Mutating a nanobody against endoribonuclease YbeY

The target was YbeY, a bacterial endoribonuclease involved in ribosomal RNA maturation. Its binding site spanned strands, helices and loops, with acidic side chains set among hydrophobic ones.

Target sequence: MSFFIEKEVECNFNFDYEKVAEAVVSASLEHENFPYEAEVNLTLTDNEGIHAINKEYRQIDRPTDVLSFPMLSYETPGDFSFLSDENEDDFNPDTGEVMLGDIIISVDKVKEQAVEYGHSEKREFAFLITHSMLHLFGYDHMEADEAAVMEEHQRKILDALGITR

Starting nanobody: QVQLQESGGGLVQAGDSLRLSCTTSGSTSRLRIMGWFRQAPGEEREFGASIITESFIKYADSVKGRFTISRDNAKNTVYLQMNSLKAEDTAVYYCAAALSFTSGNIELYRYWGQGTQVTVSS

Co-folded model of the target and the binder:
């Protein structure tokens, strides 16, 4: 696994956020039984930075807490059977890893939402990464049944890490 | 595949301005970041500037305030406007593109141009 973290802003968290991020990404891959080594990219920014990306790529002119940019196109969420030697464009030719995509998080939103929801910054941070990892695996929450499936996966991943409410 | 082609390099005097262009072609819809790197003789390739959007731009400290990166999506072109050029700006300038929003890691830039020489004489 290659996991890259870029900090666009100073991250004044009260926990080892780099270790937590790596643990959540690893647990999410294990939970889905992902069949290859993966590349995942995390960018930590603020409300201003994530606002600019949300506006450009989603045409939504406001900040958000997390953005997910999957590199893979799924017919069915969590079904990786389409990955093969014939789909070489999905693999990094230098490492042989599958490029899953990007996670972008506003550290401002992590802190704001931790206060708003009454959990730790660690719990909120881990939740946003888990949520985004499921999007990178092709899950969505536009419909109520999709949201329920996604929420159950999120709960199982966080429980496996001992990161609960 | 993605192809990058730089143009606009040359010989100029210290204090002059120069504008580099980088045109992209091929399967460009998955590109996230465009950037400019440079390599002086005997040095490693170093970051110069990168652009995700007009509101999300980064510069190396050595060029901040003198260089401006911009993008024309209609022309699939990224520009580097270089003002107040110094002898230490002499380098081969490379255009690069990444499939990731993570701009600080040169290893994530998958596509590279062949480079254009910029020489600044005193």
């Amino acid at each position: 696994m290659s996991f890259f973290i870029e900090k666009e802003v100073e991250c004044n968290f009260n926990f080892d956020y780099e270790k937590v991020a790596e643990a959540v990404v690893s647990a999410s891959l294990e939970h889905e039984n992902f069949p290859y080594e993966a590349e995942v990219n995390l960018t930590l920014t603020d409300n201003e930075g994530i606002h600019a990306i949300n506006k450009e790529y989603r045409q939504i002119d406001r900040p958000t807490d997390v953005l997910s940019f999957p590199m893979l196109s799924y017919e069915t969420p969590g079904d990786f059977s389409f990955l093969s030697d014939e789909n070489e464009d999905d693999f990094n030719p230098d490492t042989g890893e599958v490029m899953l995509g990007d996670i972008i998080i506003s550290v401002d939103k992590v802190k704001e939402q931790a206060v708003e929801y009454g959990h730790s910054e660690k719990r909120e941070f881990a939740f946003l990464i888990t949520h985004s990892m499921l999007h990178l695996f092709g899950y969505d929450h536009m419909e109520a049944d999709e949201a329920a499936v996604m929420e159950e996966h999120q709960r199982k991943i966080l429980d496996a890490l001992g990161i609960t409410r | 595949q993605v192809q990058l082609q730089e143009s606009g390099g040359g010989l100029v005097q210290a204090g002059d301005s120069l504008r580099l262009s980088c045109t992209t072609s091929g399967s460009t819809s998955r590109l996230r970041i465009m950037g400019w790197f440079r390599q002086a003789p005997g040095e490693e390739r170093e970051f110069g500037a990168s652009i995700i959007t007009e509101s999300f731009i980064k510069y190396a400290d050595s060029v901040k305030g003198r260089f401006t990166i911009s993008r024309d999506n209609a022309k699939n072109t990224v520009y580097l406007q270089m003002n107040s050029l110094k002898a230490e700006d002499t380098a081969v300038y490379y255009c690069a593109a990444a499939l990731s929003f993570t701009s600080g890691n040169i290893e994530l830039y998958r596509y590279w141009g062949q480079g254009t020489q910029v020489t600044v004489s005193s």

Every structure and binding outcome described here was computed, not measured. Residues are numbered sequentially along each chain, not by an antibody scheme.

At the start, the binder's CDR3 supplied most of the interface. Its F101 lay against target I53, Y57, F69, D102 and I104, and the residues just after it ran past target E6 and F4. From CDR2, F56 rested on target E8, G49 and I53. Each round was built on and compared with the working design, meaning the best one so far.

Round 1 made the mutation I52->V in CDR2, and predicted binding was essentially unchanged. Isoleucine had only grazed target Y57, and valine was similarly marginal beside target I53 and Y57. With so little contact, there was probably little to lose by removing a methyl group. The mutation was not kept.

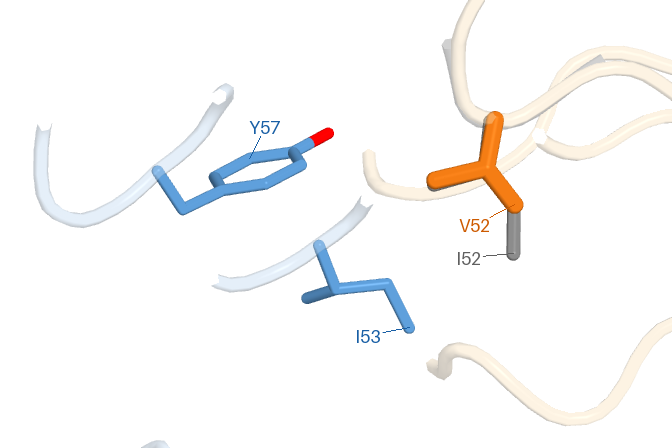
Binder I52->V near target I53 and Y57, with the old side chain gray, the new one orange and target residues blue. Dashes in these pictures mark polar contacts in a single prediction; a bond that most other predictions lack is treated as absent in the text.

Round 2 tried L99->R in CDR3. The variant was predicted to bind worse and was dropped. Leucine had rested against target M71 and M99, whereas arginine kept only M71. Methionines make good partners for a nonpolar side chain, and in this setting arginine seems to have given up some of that packing without gaining a polar contact in return.

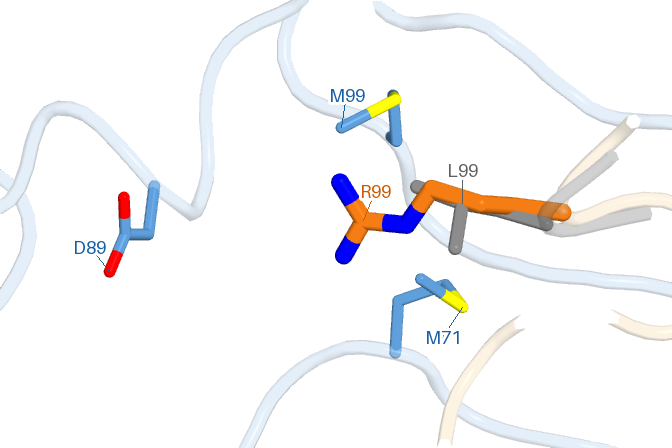
Binder L99->R with target M71, D89 and M99.

In round 3, S103->V in CDR3 left computed binding about level. Serine had hydrogen-bonded to target E6 through backbone and side chain, while valine only brushed target E6 and E8. Those bonds apparently added little net benefit here, as can happen when water offers an equally good partner. The starting sequence remained the working design.

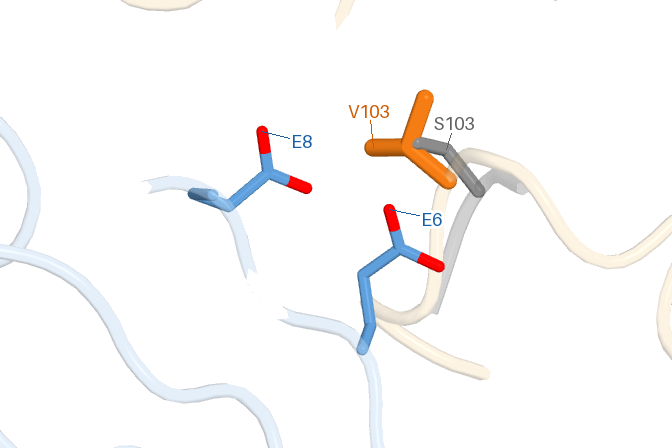
Binder S103->V beside target E6 and E8.

Round 4 combined R32->V in CDR1 with R110->F in CDR3, and the predicted effect was strongly negative. Binder R32 had been at the fringe of target Y57 and F69, and R110 at the fringe of target N92 and M99. The variant could not be placed reliably, and such light contacts do not explain why. Losing positive charge near an acidic site may have mattered, but neither mutation was tested alone. Both were discarded.

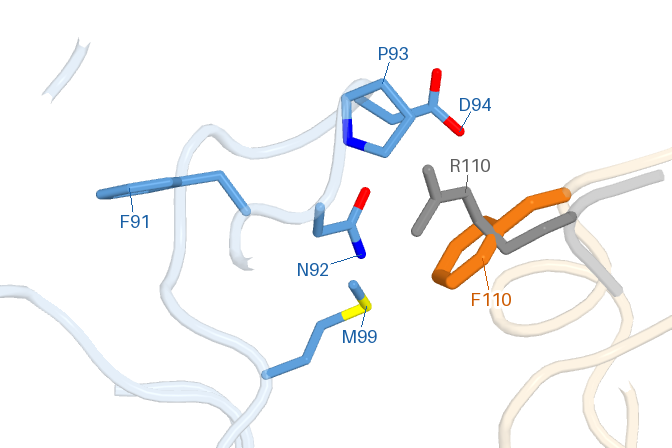
Binder R110->F with target F91, N92, P93, D94 and M99.

Round 5 introduced F101->W in CDR3. Predicted binding was greatly reduced. Phenylalanine had nestled among target I53, Y57, F69, D102 and I104, with a backbone hydrogen bond to D102, but tryptophan yielded no trustworthy model of the complex. A likely reading is that this mostly hydrophobic pocket had room for a phenyl ring but not for the larger indole. F101 stayed.

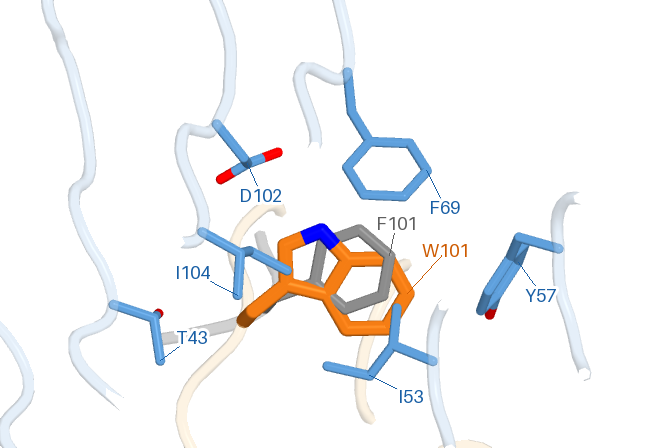
Binder F101->W among target T43, I53, Y57, F69, D102 and I104.

With N105->D in CDR3, in round 6, computed binding went down sharply. Asparagine had leaned on target F4, and no dependable arrangement emerged for aspartate. The two are nearly the same shape, which points to chemistry: a carboxylate lacks the amide's hydrogen bond donor and is a poor neighbor for an aromatic face or an acidic surface. The mutation was set aside.

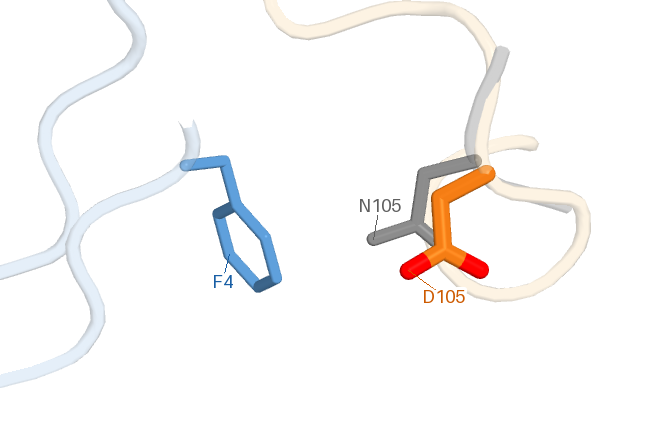
Binder N105->D, overlaid on the earlier design's pose, beside target F4.

Round 7 tested T102->A in CDR3, with no appreciable change in predicted binding. Threonine had pressed against target E6, while alanine scarcely reached target E6 and T43. Binder S103 and G104 lost their hydrogen bonds to E6, and binder E107 gained contact with target F4, perhaps offsetting the loss. Threonine was retained.

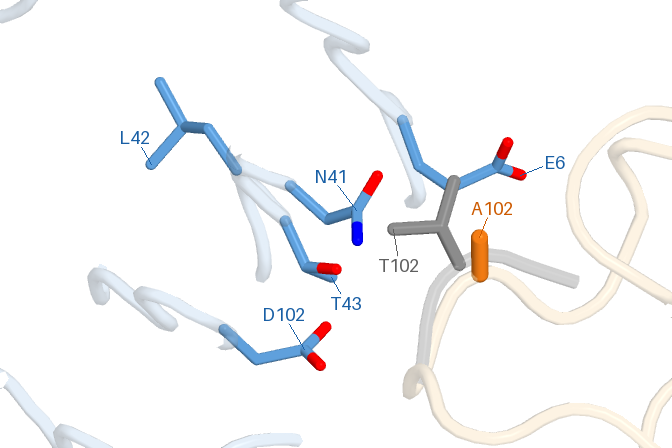
Binder T102->A with target E6, N41, L42, T43 and D102.

Round 8 paired R32->L in CDR1 with K58->D in CDR2, and the variant was predicted to bind worse. Binder position 32 remained peripheral. K58 had formed salt bridges with target E6 and E8, whereas aspartate put a negative charge close to E8. Elsewhere, binder R30 gained a salt bridge to target D102 as binder S100 lost its hydrogen bond there. The charge reversal is a plausible cause, although this round did not isolate it. Neither mutation was kept.

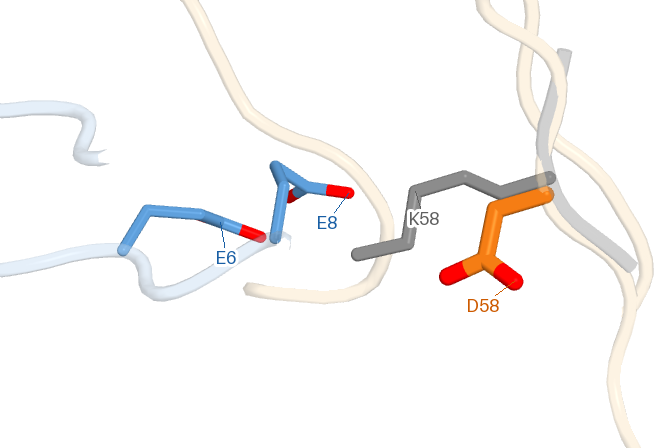
Binder K58->D beside target E6 and E8.

Round 9 made K58->H alone. Predicted binding was reduced, so lysine stayed. Histidine, shorter and mostly uncharged, hardly reached target E8 and formed no salt bridge, and binder G104 lost its backbone hydrogen bond to target E6. Together with round 8, this suggested that a long, positive side chain suited this position in the starting design.

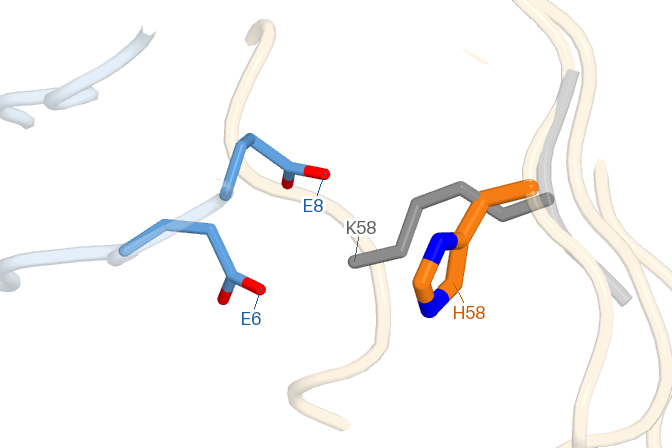
Binder K58->H beside target E6 and E8.

Round 10 introduced S100->H in CDR3, and predicted binding improved. Serine had offered just a hydrogen bond to target D102. Histidine kept that, added one to target E39, and fitted against target E39, N41, M71, G101 and D102. Binder F101 gained backbone hydrogen bonds to target N41 and T43, and binder T102 now hydrogen-bonded to target E6, although binder K58 and G104 lost their links to E6. The ring probably filled unused space while satisfying the acids around it. This became the working design.

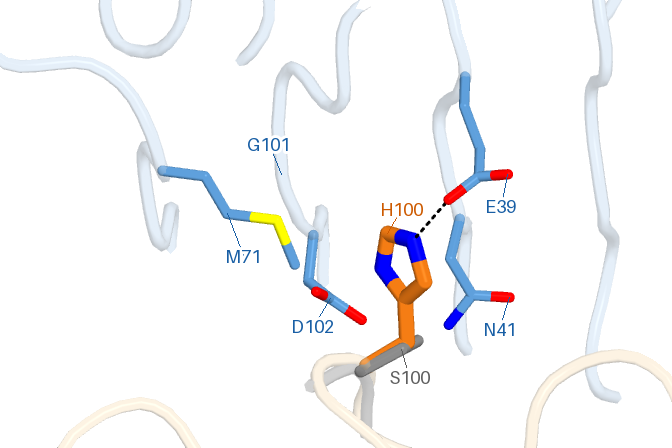
Binder S100->H among target E39, N41, M71, G101 and D102.

In round 11, T102->I in CDR3 had a large negative predicted effect. Threonine had been hydrogen-bonding to target E6, and the isoleucine variant settled into no reliable position. Alanine had been tolerated earlier without a hydroxyl, so the extra bulk may have been the problem, or the hydroxyl may have become more important beside binder H100. The mutation was dropped.

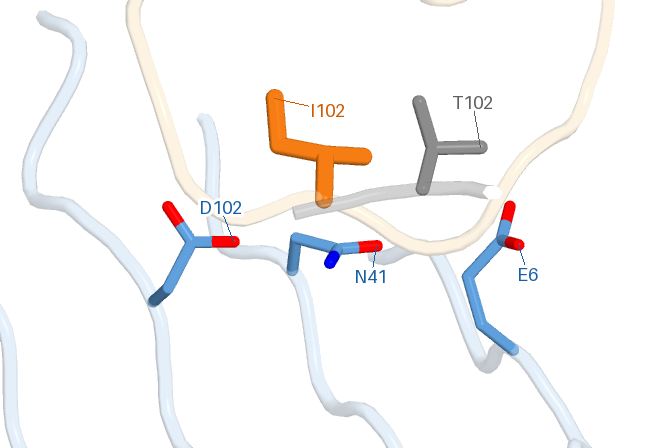
Binder T102->I, overlaid on the earlier design's pose, with target E6, N41 and D102.

Round 12 tried F56->Y in CDR2. Computed binding went up, and the mutation was carried forward. Tyrosine preserved the ring's contacts with target E8, G49 and I53, extended them to A52, and hydrogen-bonded to E8. Binder T102 and E107 also came to rest on target E6 and F4, respectively. The hydroxyl appears to have suited a spot where a nonpolar helix surface met polar side chains.

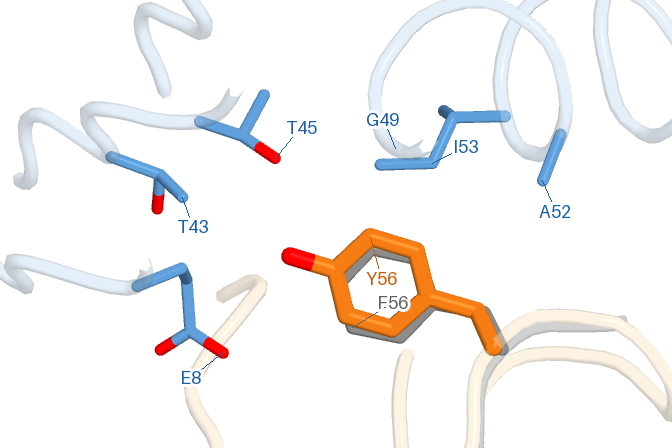
Binder F56->Y with target E8, T43, T45, G49, A52 and I53.

Round 13 combined L99->R and G104->R, both in CDR3, and the variant was predicted to bind better. Leucine had by now been resting only on target M99, whereas R99 lay along target M71 and hydrogen-bonded to the backbone of target D89. Glycine had merely skimmed target E6, whereas R104 made a backbone hydrogen bond to it. Binder S103 gained a similar bond, while binder N105 lost a hydrogen bond to E6. Added positive charge plausibly suited the acidic site. L99->R alone had been unfavorable in round 2, but on a different background, so the gain could not be assigned to either mutation. Both entered the working design.

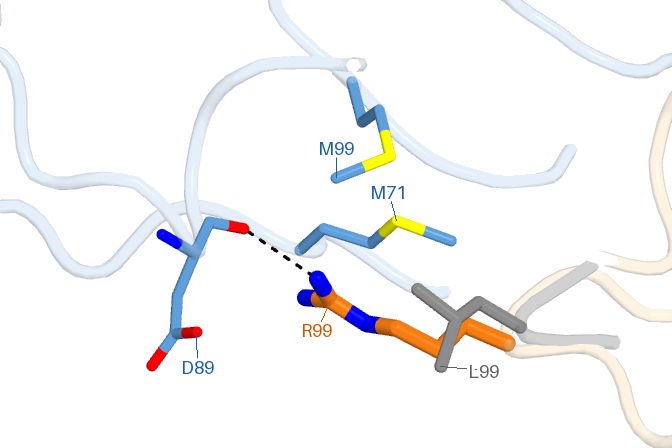
Binder L99->R with target M71, D89 and M99.

Round 14 repeated S103->V, and the predicted effect was positive. Serine had been making a backbone hydrogen bond to target E6 and a hydrogen bond to target E8. Valine kept the former and packed against E8 instead. Contacts shifted in CDR2 as well: binder I52 and T53 met target I53, which binder F101 released, and binder Y56 traded packing against target E8 for a hydrogen bond to target T45. Valine favors extended backbones and may have helped because the backbone bond survived, as it had not in round 3. The mutation was kept.

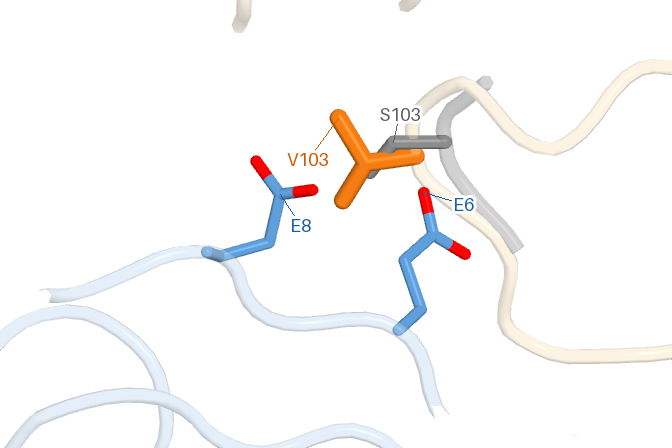
Binder S103->V beside target E6 and E8.

Round 15 made the CDR3 reversions R99->L and H100->S. Computed binding went down steeply. Leucine still touched target M71 but could not bond to target D89. Serine held on to target D102 but gave up the bond to target E39 and all of the ring's packing, and binder F101 lost its backbone bond to target N41. Round 10 suggests that removing histidine accounted for part of the drop, though the share from position 99 is unknown. Neither reversion was adopted.

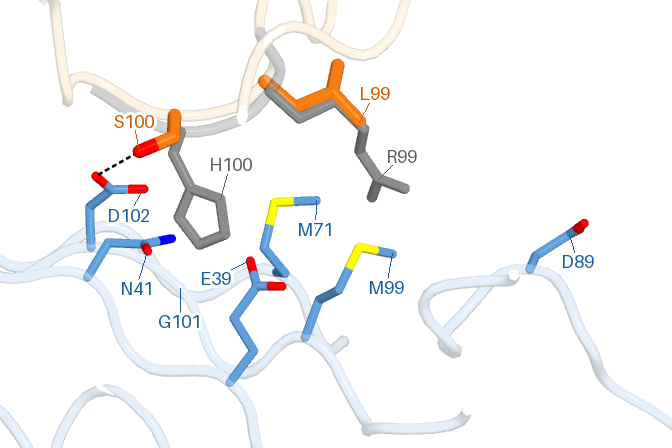
Binder H100->S and R99->L with target E39, N41, M71, D89, M99, G101 and D102.

Round 16 tested N105->V in CDR3, and the variant was predicted to bind much worse. Asparagine had been making a backbone hydrogen bond to target E6, while valine sat against target F4 instead. Binder I52 and T53 came off target I53, and binder Y56 lost target T45. New contacts, including a salt bridge from binder K58 to target E8, did not compensate. Since aspartate had also fared badly, the neutral amide may have supported the loop's shape in a way neither replacement could. N105 stayed.

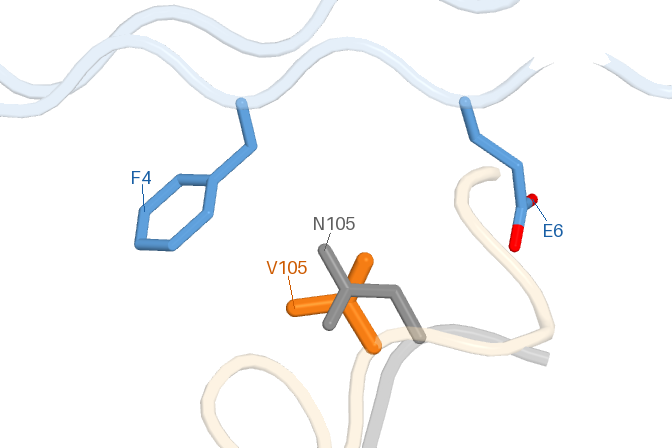
Binder N105->V beside target F4 and E6.

The best design overall came from round 14 and carried F56->Y, L99->R, S100->H, S103->V and G104->R. It was predicted to bind far better than the starting nanobody, and its interface was modelled with confidence.

Final nanobody: QVQLQESGGGLVQAGDSLRLSCTTSGSTSRLRIMGWFRQAPGEEREFGASIITESYIKYADSVKGRFTISRDNAKNTVYLQMNSLKAEDTAVYYCAAARHFTVRNIELYRYWGQGTQVTVSS

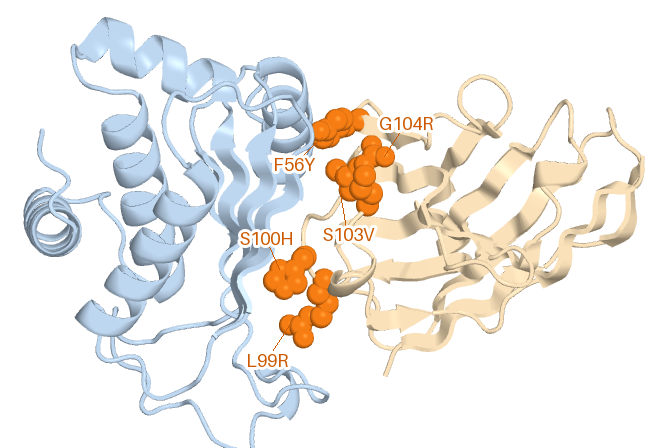
The whole final complex, with the target pale blue, the binder pale orange and side chains that differ from the start as orange spheres.

Against this target, the predictions favor an interface carried by the binder's CDR3. At its center, they favor histidine at 100, bridging target E39 and D102, and phenylalanine at 101, seated against target Y57, F69 and I104. Binder residues 102 to 105 then hold target E6, largely through backbone hydrogen bonds, with a small side chain preferred at 102 and asparagine at 105. Arginines at binder 99 and 104 were favored as a pair, reaching the backbone of target D89 and forming a salt bridge with target E8 in the final model. Valine at 103 was favored only once the other mutations were in place. In CDR2, the predictions favor tyrosine at 56, with its ring on the target helix and its hydroxyl near a polar partner.

The predictions argue against tryptophan at binder 101, isoleucine at 102, aspartate or valine at 105, and histidine or probably an acid at 58. They also suggest caution in stripping positive charge from a binder facing this acidic site, even at positions that make little direct contact.